Q: A glycine, with no side chain to shield its backbone, sits in a loop at this binding site, which also holds methionines and a run of acidic residues. The target is the bacterial nucleoid-associated protein B1H09_07065, and the binder is a nanobody.

Target sequence: MKKMMAQAQKMQQDMMKAQEELAQERVEGSSGGGMVKVTVTGQSDVVGIKISPEVVDPEDVEMLEDMILAAVHDAVEKSKTVAEKKMGRLGVPGGLGGLM

Starting nanobody: EVQVVESGGGLVQPGGSLRLSCAASGFTFSENLQHLGWYRQAPGNQHERVAIILRRGTTRYPDSVKGRFTISRDNAKNTGYLQMNSLKSEDTAVYYCATWAKNEGGIAKDYWGQGTQVTVSS

Structure prediction before any mutation:
């Protein structure tokens, strides 16, 4: 009984620690040949956007909006991969992603 | 399905000219292209954008190639071009075409070619 509760509490603490570490990680996505870059945390929170002036056209704002959306999508997908790898190192059953 | 293929590279003497082509398939310039850019990478360097043409036709160039390079596109042929004049040895690099285009899913994506080598040597 006590050992099982201690094991469960340690696992919970390890997962909370991993989430805190993910919050400190930075993952960059991009679009438009690198002209728009978005930085997210390992928890997929957006923390930065950089836009090259060369792709800014005041008469075509929709194009810029599309580039930003795509860069966010790219950053979020990459951050999910980072999070999956971090959870795997905590001993989440690696057989689910057993491919090298 | 989507392919972008560069061609037209080669060996040229300083002061010479080359025209690079960027043929796209799997999407159309007229319906899907948002912008097209040419990039280059020399060994040991990061890639550098050398030209961009936006959806509405505006072109932009860095100072390193302004006046010497001209980007264009032919929507009917689904092809972009980079005319390079007055070539210098520092223009030696692998040149990549990058298209930014919407595909079926509605989210625009980058499509890069494999690159074409340009060598400027006396």

How is each variant judged?

A: Every structure and outcome here is computed, with each effect inferred from how a predictive model rates the interface and nothing measured in a lab. Each variant is compared with the current lead, the best design up to that point. Residues are numbered sequentially along each chain, with no antibody numbering scheme.

Q: What does Q34L, in the nanobody's CDR1 loop, do?

A: It is predicted to strengthen binding and becomes the current lead. The binder's Gln34 rests against the target's Met63, on a helix. Leucine keeps that contact and also reaches the target's Asp66. A nonpolar side chain is probably a better neighbor for methionine than a polar amide, which is costly to take out of water.

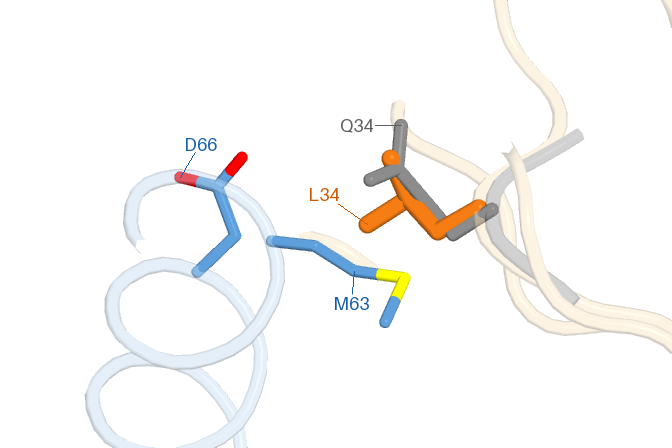
Q34L is shown beside the target's Met63 and Asp66, with the old side chain gray, the new one orange and target residues blue. Only one of the repeated predictions is pictured each time, with dashes for its possible hydrogen bonds; the text goes by what most predictions agree on, which may be fewer bonds.

Q: What about H35L, next door in CDR1?

A: Predicted affinity is higher, so Leu35 joins Leu34 in the current lead. Histidine touches the target's Gly32, Met35 and Met67, while leucine touches only Met35 in this model. Elsewhere, the binder's Arg55 gains a salt bridge to the target's Glu62. Since the replaced residue contacts less of the target, the benefit may come from putting a hydrophobic side chain, in place of a polar ring, among methionines.

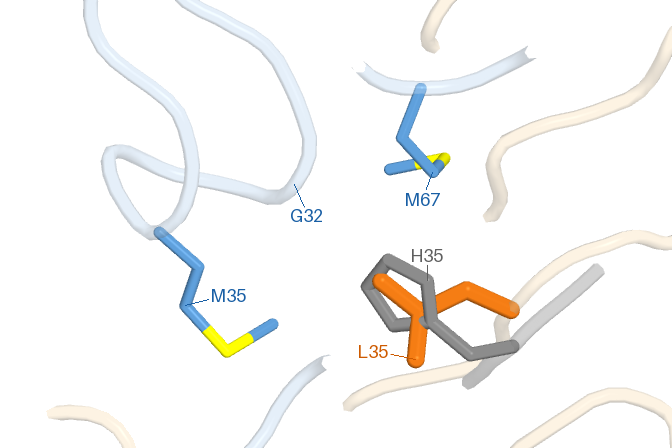
H35L is shown with the target's Gly32, Met35 and Met67.

Q: How does I107H, in CDR3, fare?

A: This variant comes out behind in the prediction, and Ile107 stays. In the current lead, the isoleucine lies against the target's His73. The new histidine keeps that contact and adds a hydrogen bond to it. A hydrogen bond does not always repay the cost of stripping water from a polar group, which may be the difficulty here.

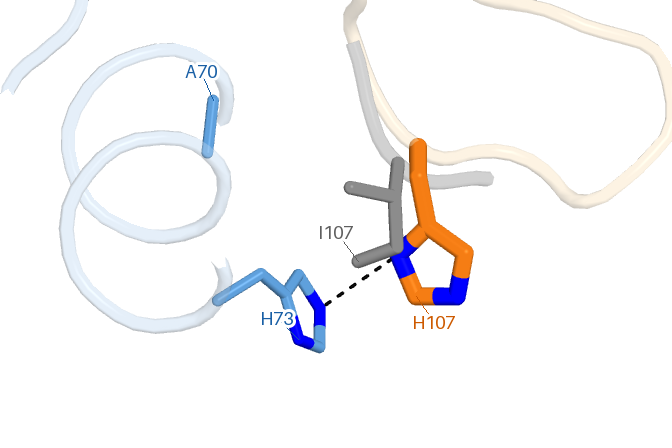
I107H is shown with the target's Ala70 and His73.

Q: And W100L, also in CDR3?

A: The variant is expected to be a stronger binder, and Leu100 is carried forward with Leu34 and Leu35. Tryptophan covers the target's Ser31, Gly32, Gly33 and Met67, and leucine retains all but Gly33. Nearby, the binder's Leu35 now reaches the target's Val55 and Met67, and the binder's Asp110 settles against Gly32. Removing the bulky ring plausibly lets these neighbors fit more closely.

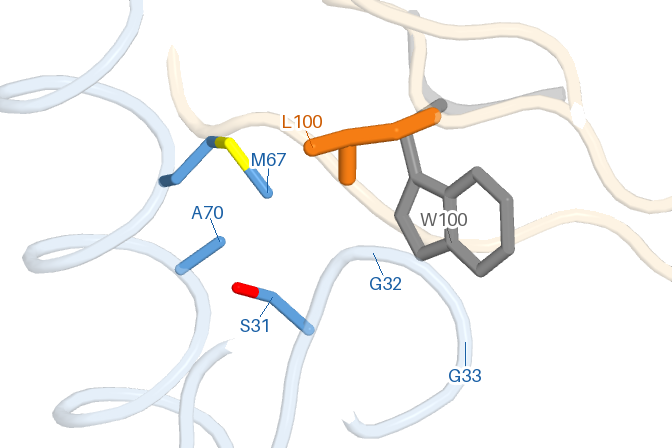
W100L is shown with the target's Ser31, Gly32, Gly33, Met67 and Ala70.

Q: Over in CDR2, what happens with R55F?

A: Predicted affinity is lower, so the current lead keeps Arg55. This arginine forms a salt bridge with the target's Asp60 while lying along Met63. Phenylalanine preserves the methionine contact but cannot pair with the acid. The binder's Arg56 also loses its salt bridge to the target's Asp57 and its contact with Glu59, and the binder's Leu35 parts from the target's Val55. The positive charge seems to help seat CDR2 on this acidic loop.

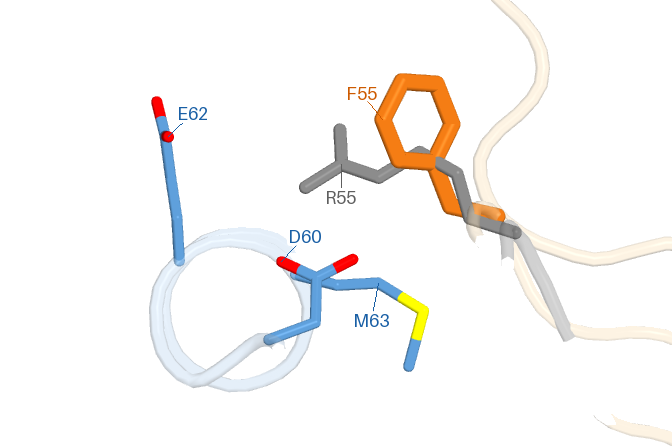
R55F is shown with the target's Asp60, Glu62 and Met63.

Q: Back in CDR1, what is the effect of L35M?

A: Predicted affinity is about the same, and leucine stays. The binder's Leu35 sits among the target's Met35, Val55 and Met67, whereas a methionine in its place touches the target's Gly32. The contacts alone do not explain the tie. Both side chains are nonpolar and lack histidine's ring, so that character may matter more than their exact partners.

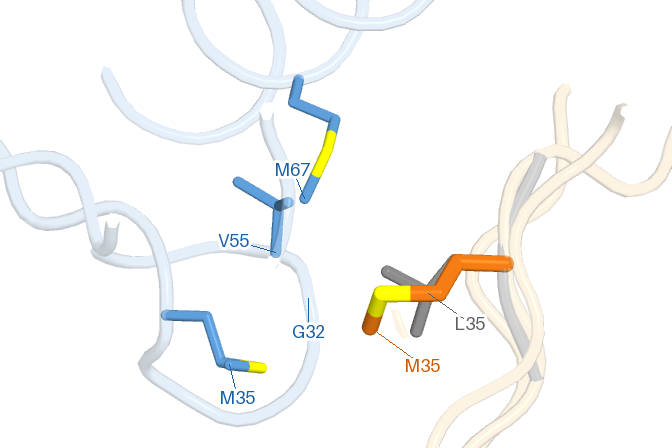
The binder's L35M is shown with the target's Gly32, Met35, Val55 and Met67.

Q: What does R60N do in CDR2?

A: It comes out level in the prediction and is not carried forward. The binder's Arg60 leans on the target's Glu54 and donates a hydrogen bond to its backbone. The shorter asparagine still touches Glu54 but loses the bond, and the binder's Leu35 and Ile52 lose touch with the target's Met35. Apparently neither that bond nor the positive charge is essential here.

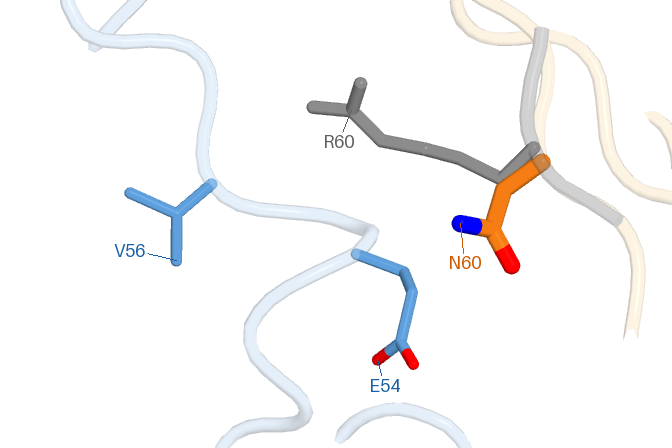
R60N is shown with the target's Glu54 and Val56.

Q: How about R56L, in the same loop?

A: No clear change in binding is predicted, so Arg56 remains. The arginine makes a salt bridge with the target's Asp57 and lies across Glu59 and Asp60. Leucine gives up the bridge and keeps the other contacts. This suggests that the charge pair adds little overall, or that leucine's nonpolar contact makes up for it.

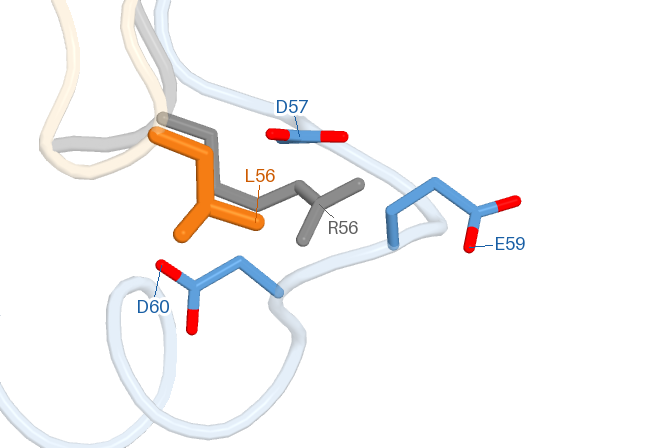
R56L is shown with the target's Asp57, Glu59 and Asp60.

Q: And R56E at that position?

A: That replacement is predicted to weaken binding and is set aside. Glutamate loses arginine's bridge to the target's Asp57 and its contact with Glu59, and it puts a negative charge close to Asp60. The binder's Leu35 and Leu54 also leave the target's Val55, although the binder's Arg55 gains a salt bridge to Asp66. Repulsion from the acidic loop is a likely cause.

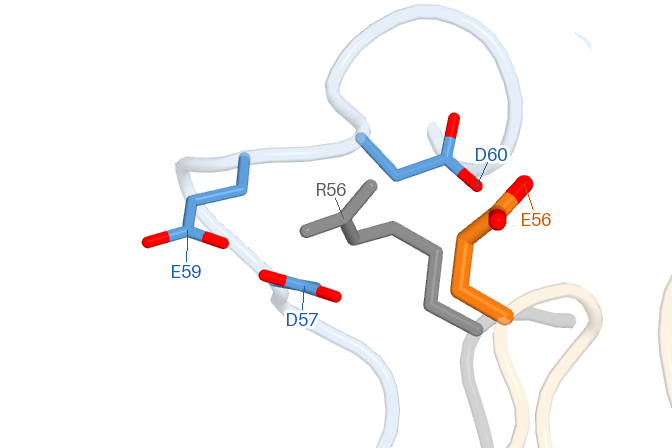
R56E is shown with the target's Asp57, Glu59 and Asp60.

Q: What does R56Y give?

A: It gives what is expected to be a weaker binder, so arginine stays. Tyrosine touches the target's Asp60 but has neither the Asp57 bridge nor the Glu59 contact. The missing bridge is unlikely to be the whole reason, since leucine does without it. Tyrosine and glutamate both lose Glu59, while arginine and leucine keep it, so the rigid ring may simply fit this loop poorly.

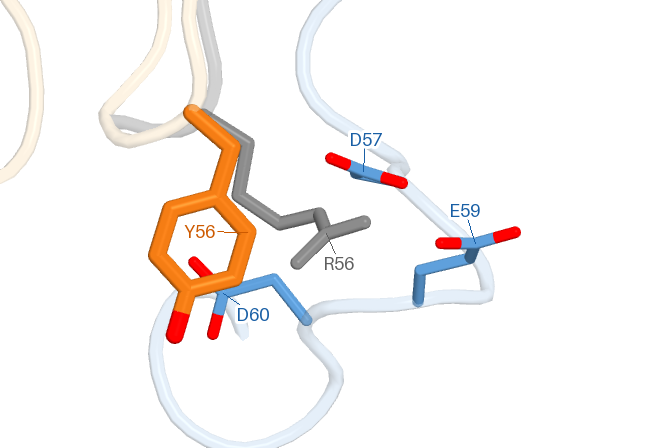
R56Y is shown with the target's Asp57, Glu59 and Asp60.

Q: In CDR3, how does I107L compare?

A: The prediction puts it on a par with the current lead, which keeps Ile107. Leucine holds the same contact with the target's His73 and adds one with Leu69, to no evident advantage. Taken with the histidine variant, this suggests that the position prefers an aliphatic side chain and cares little where it branches.

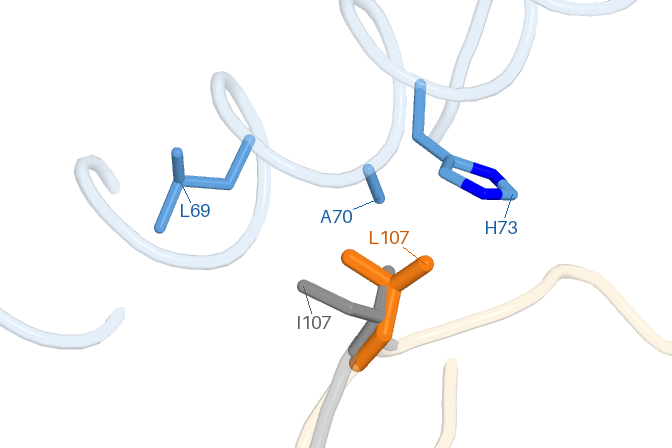
I107L is shown with the target's Leu69, Ala70 and His73.

Q: What about D110Y, further along CDR3?

A: This variant falls behind in the prediction, and Asp110 is retained. The aspartate nestles against the target's Ser31 and Gly32 and hydrogen-bonds to the backbone of Gly32 and Gly33. Tyrosine touches those glycines without bonding to them. The binder's framework Tyr39 also loses its backbone bond to Gly32 and its contact with Gly33, and the binder's Leu35 loses the target's Val55. Glycines leave their backbone open to a small polar group, and a large ring probably disrupts that close approach.

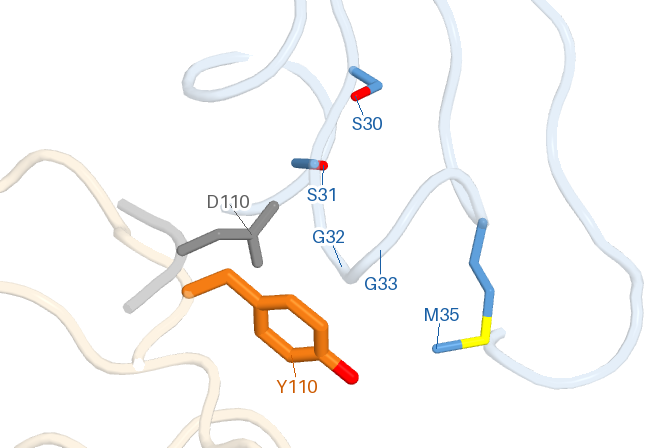
D110Y is shown with the target's Ser30, Ser31, Gly32, Gly33 and Met35.

Q: How does R60K, in CDR2, turn out?

A: Predicted affinity is essentially unchanged, and the binder keeps Arg60. Lysine preserves the charge and the contact with the target's Glu54 but drops the backbone hydrogen bond. The binder's Leu35 also slips off the target's Met35. As with asparagine, the bond appears dispensable.

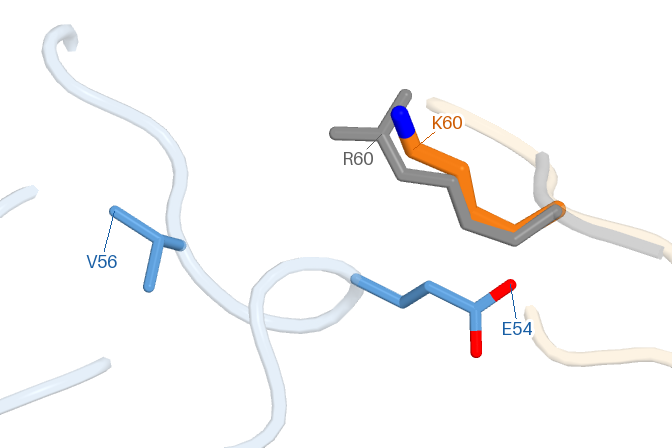
R60K is shown with the target's Glu54 and Val56.

Q: What comes of L34Y in CDR1?

A: It is expected to bind about as well as the current lead, so Leu34 stays. In that lead, the leucine touches only the target's Met63. Tyrosine keeps this contact and also meets the target's Asp66, forming a hydrogen bond. Meanwhile, the binder's Leu35 loses the target's Met67, and its Arg55 loses Met63, so gains and losses may cancel. Both leucine and tyrosine offer more nonpolar surface than the original glutamine.

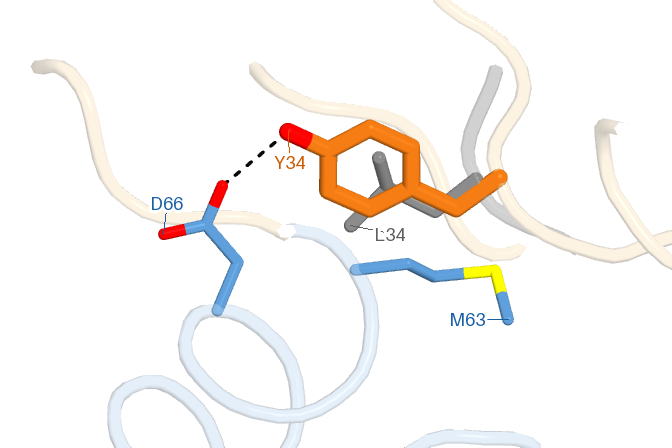
L34Y is shown with the target's Met63 and Asp66.

Q: And L100S in CDR3?

A: The two designs are roughly tied in the prediction, and Leu100 stays. Serine trades leucine's contacts with the target's Ser31, Gly32 and Met67 for a hydrogen bond to the Gly32 backbone. The binder's Arg55 gains a salt bridge to the target's Asp66, while the binder's Tyr39 loses touch with Gly33. That such different side chains do equally well supports the idea that tryptophan is too bulky here.

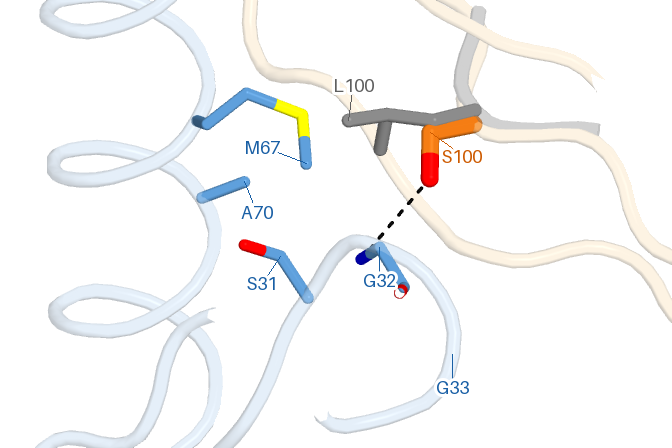
L100S is shown with the target's Ser31, Gly32, Gly33, Met67 and Ala70.

Q: What does Y61F, in CDR2, change?

A: It leaves predicted affinity about where it is, and Tyr61 is kept. Either ring only grazes the target's Glu54, so the hydroxyl that distinguishes them probably has little role at the interface.

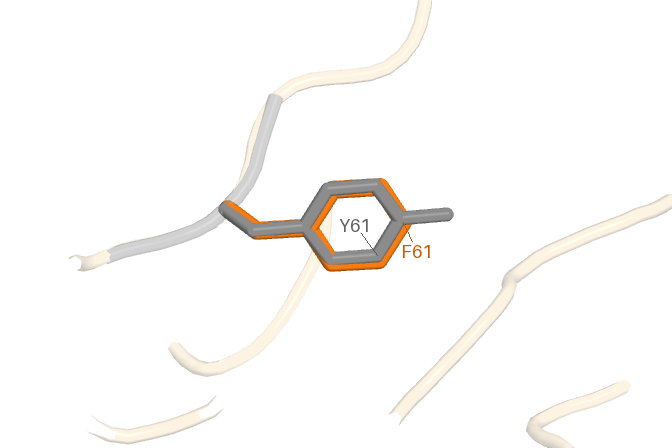
Y61F is shown with no target residue near enough to be drawn.

Q: Which design ranks highest overall?

A: It is the one carrying Q34L, H35L and W100L. It comes out far ahead of the starting nanobody in the prediction, though confidence in its modelled interface is moderate.

Final nanobody: EVQVVESGGGLVQPGGSLRLSCAASGFTFSENLLLLGWYRQAPGNQHERVAIILRRGTTRYPDSVKGRFTISRDNAKNTGYLQMNSLKSEDTAVYYCATLAKNEGGIAKDYWGQGTQVTVSS

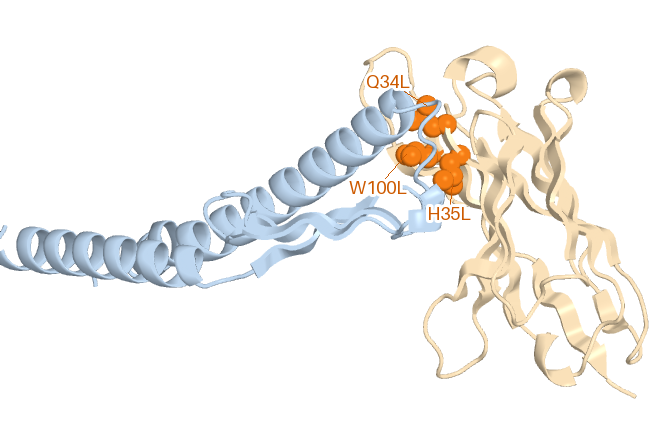
The whole final complex is shown with the target pale blue, the binder pale orange and the side chains changed by Q34L, H35L and W100L as orange spheres.

Q: So what does this target want from a binder?

A: Against the target's hydrophobic patch of Met35, Val55, Met63 and Met67, the predictions favor nonpolar surface: leucine or tyrosine at binder position 34, and leucine or methionine at 35, over the original glutamine and histidine. Beside the target's His73, they favor isoleucine or leucine at binder position 107 over histidine.

At the target's Gly32 and Gly33, they favor a close fit to the backbone, with hydrogen bonds from the binder's Asp110 and leucine or serine at position 100. The binder's Tyr39 also bonds there, though no variant tests it. Tryptophan at 100 and tyrosine at 110 are best avoided.

Along the target's acidic loop, the predictions favor arginine at binder position 55 over phenylalanine, and arginine or leucine at 56 over glutamate or tyrosine. Binder positions 60 and 61 tolerate the replacements tried. The main things to avoid are bulky rings in CDR3 where they crowd the glycines, a negative charge facing the acidic loop, and the loss of the salt bridge to the target's Asp60.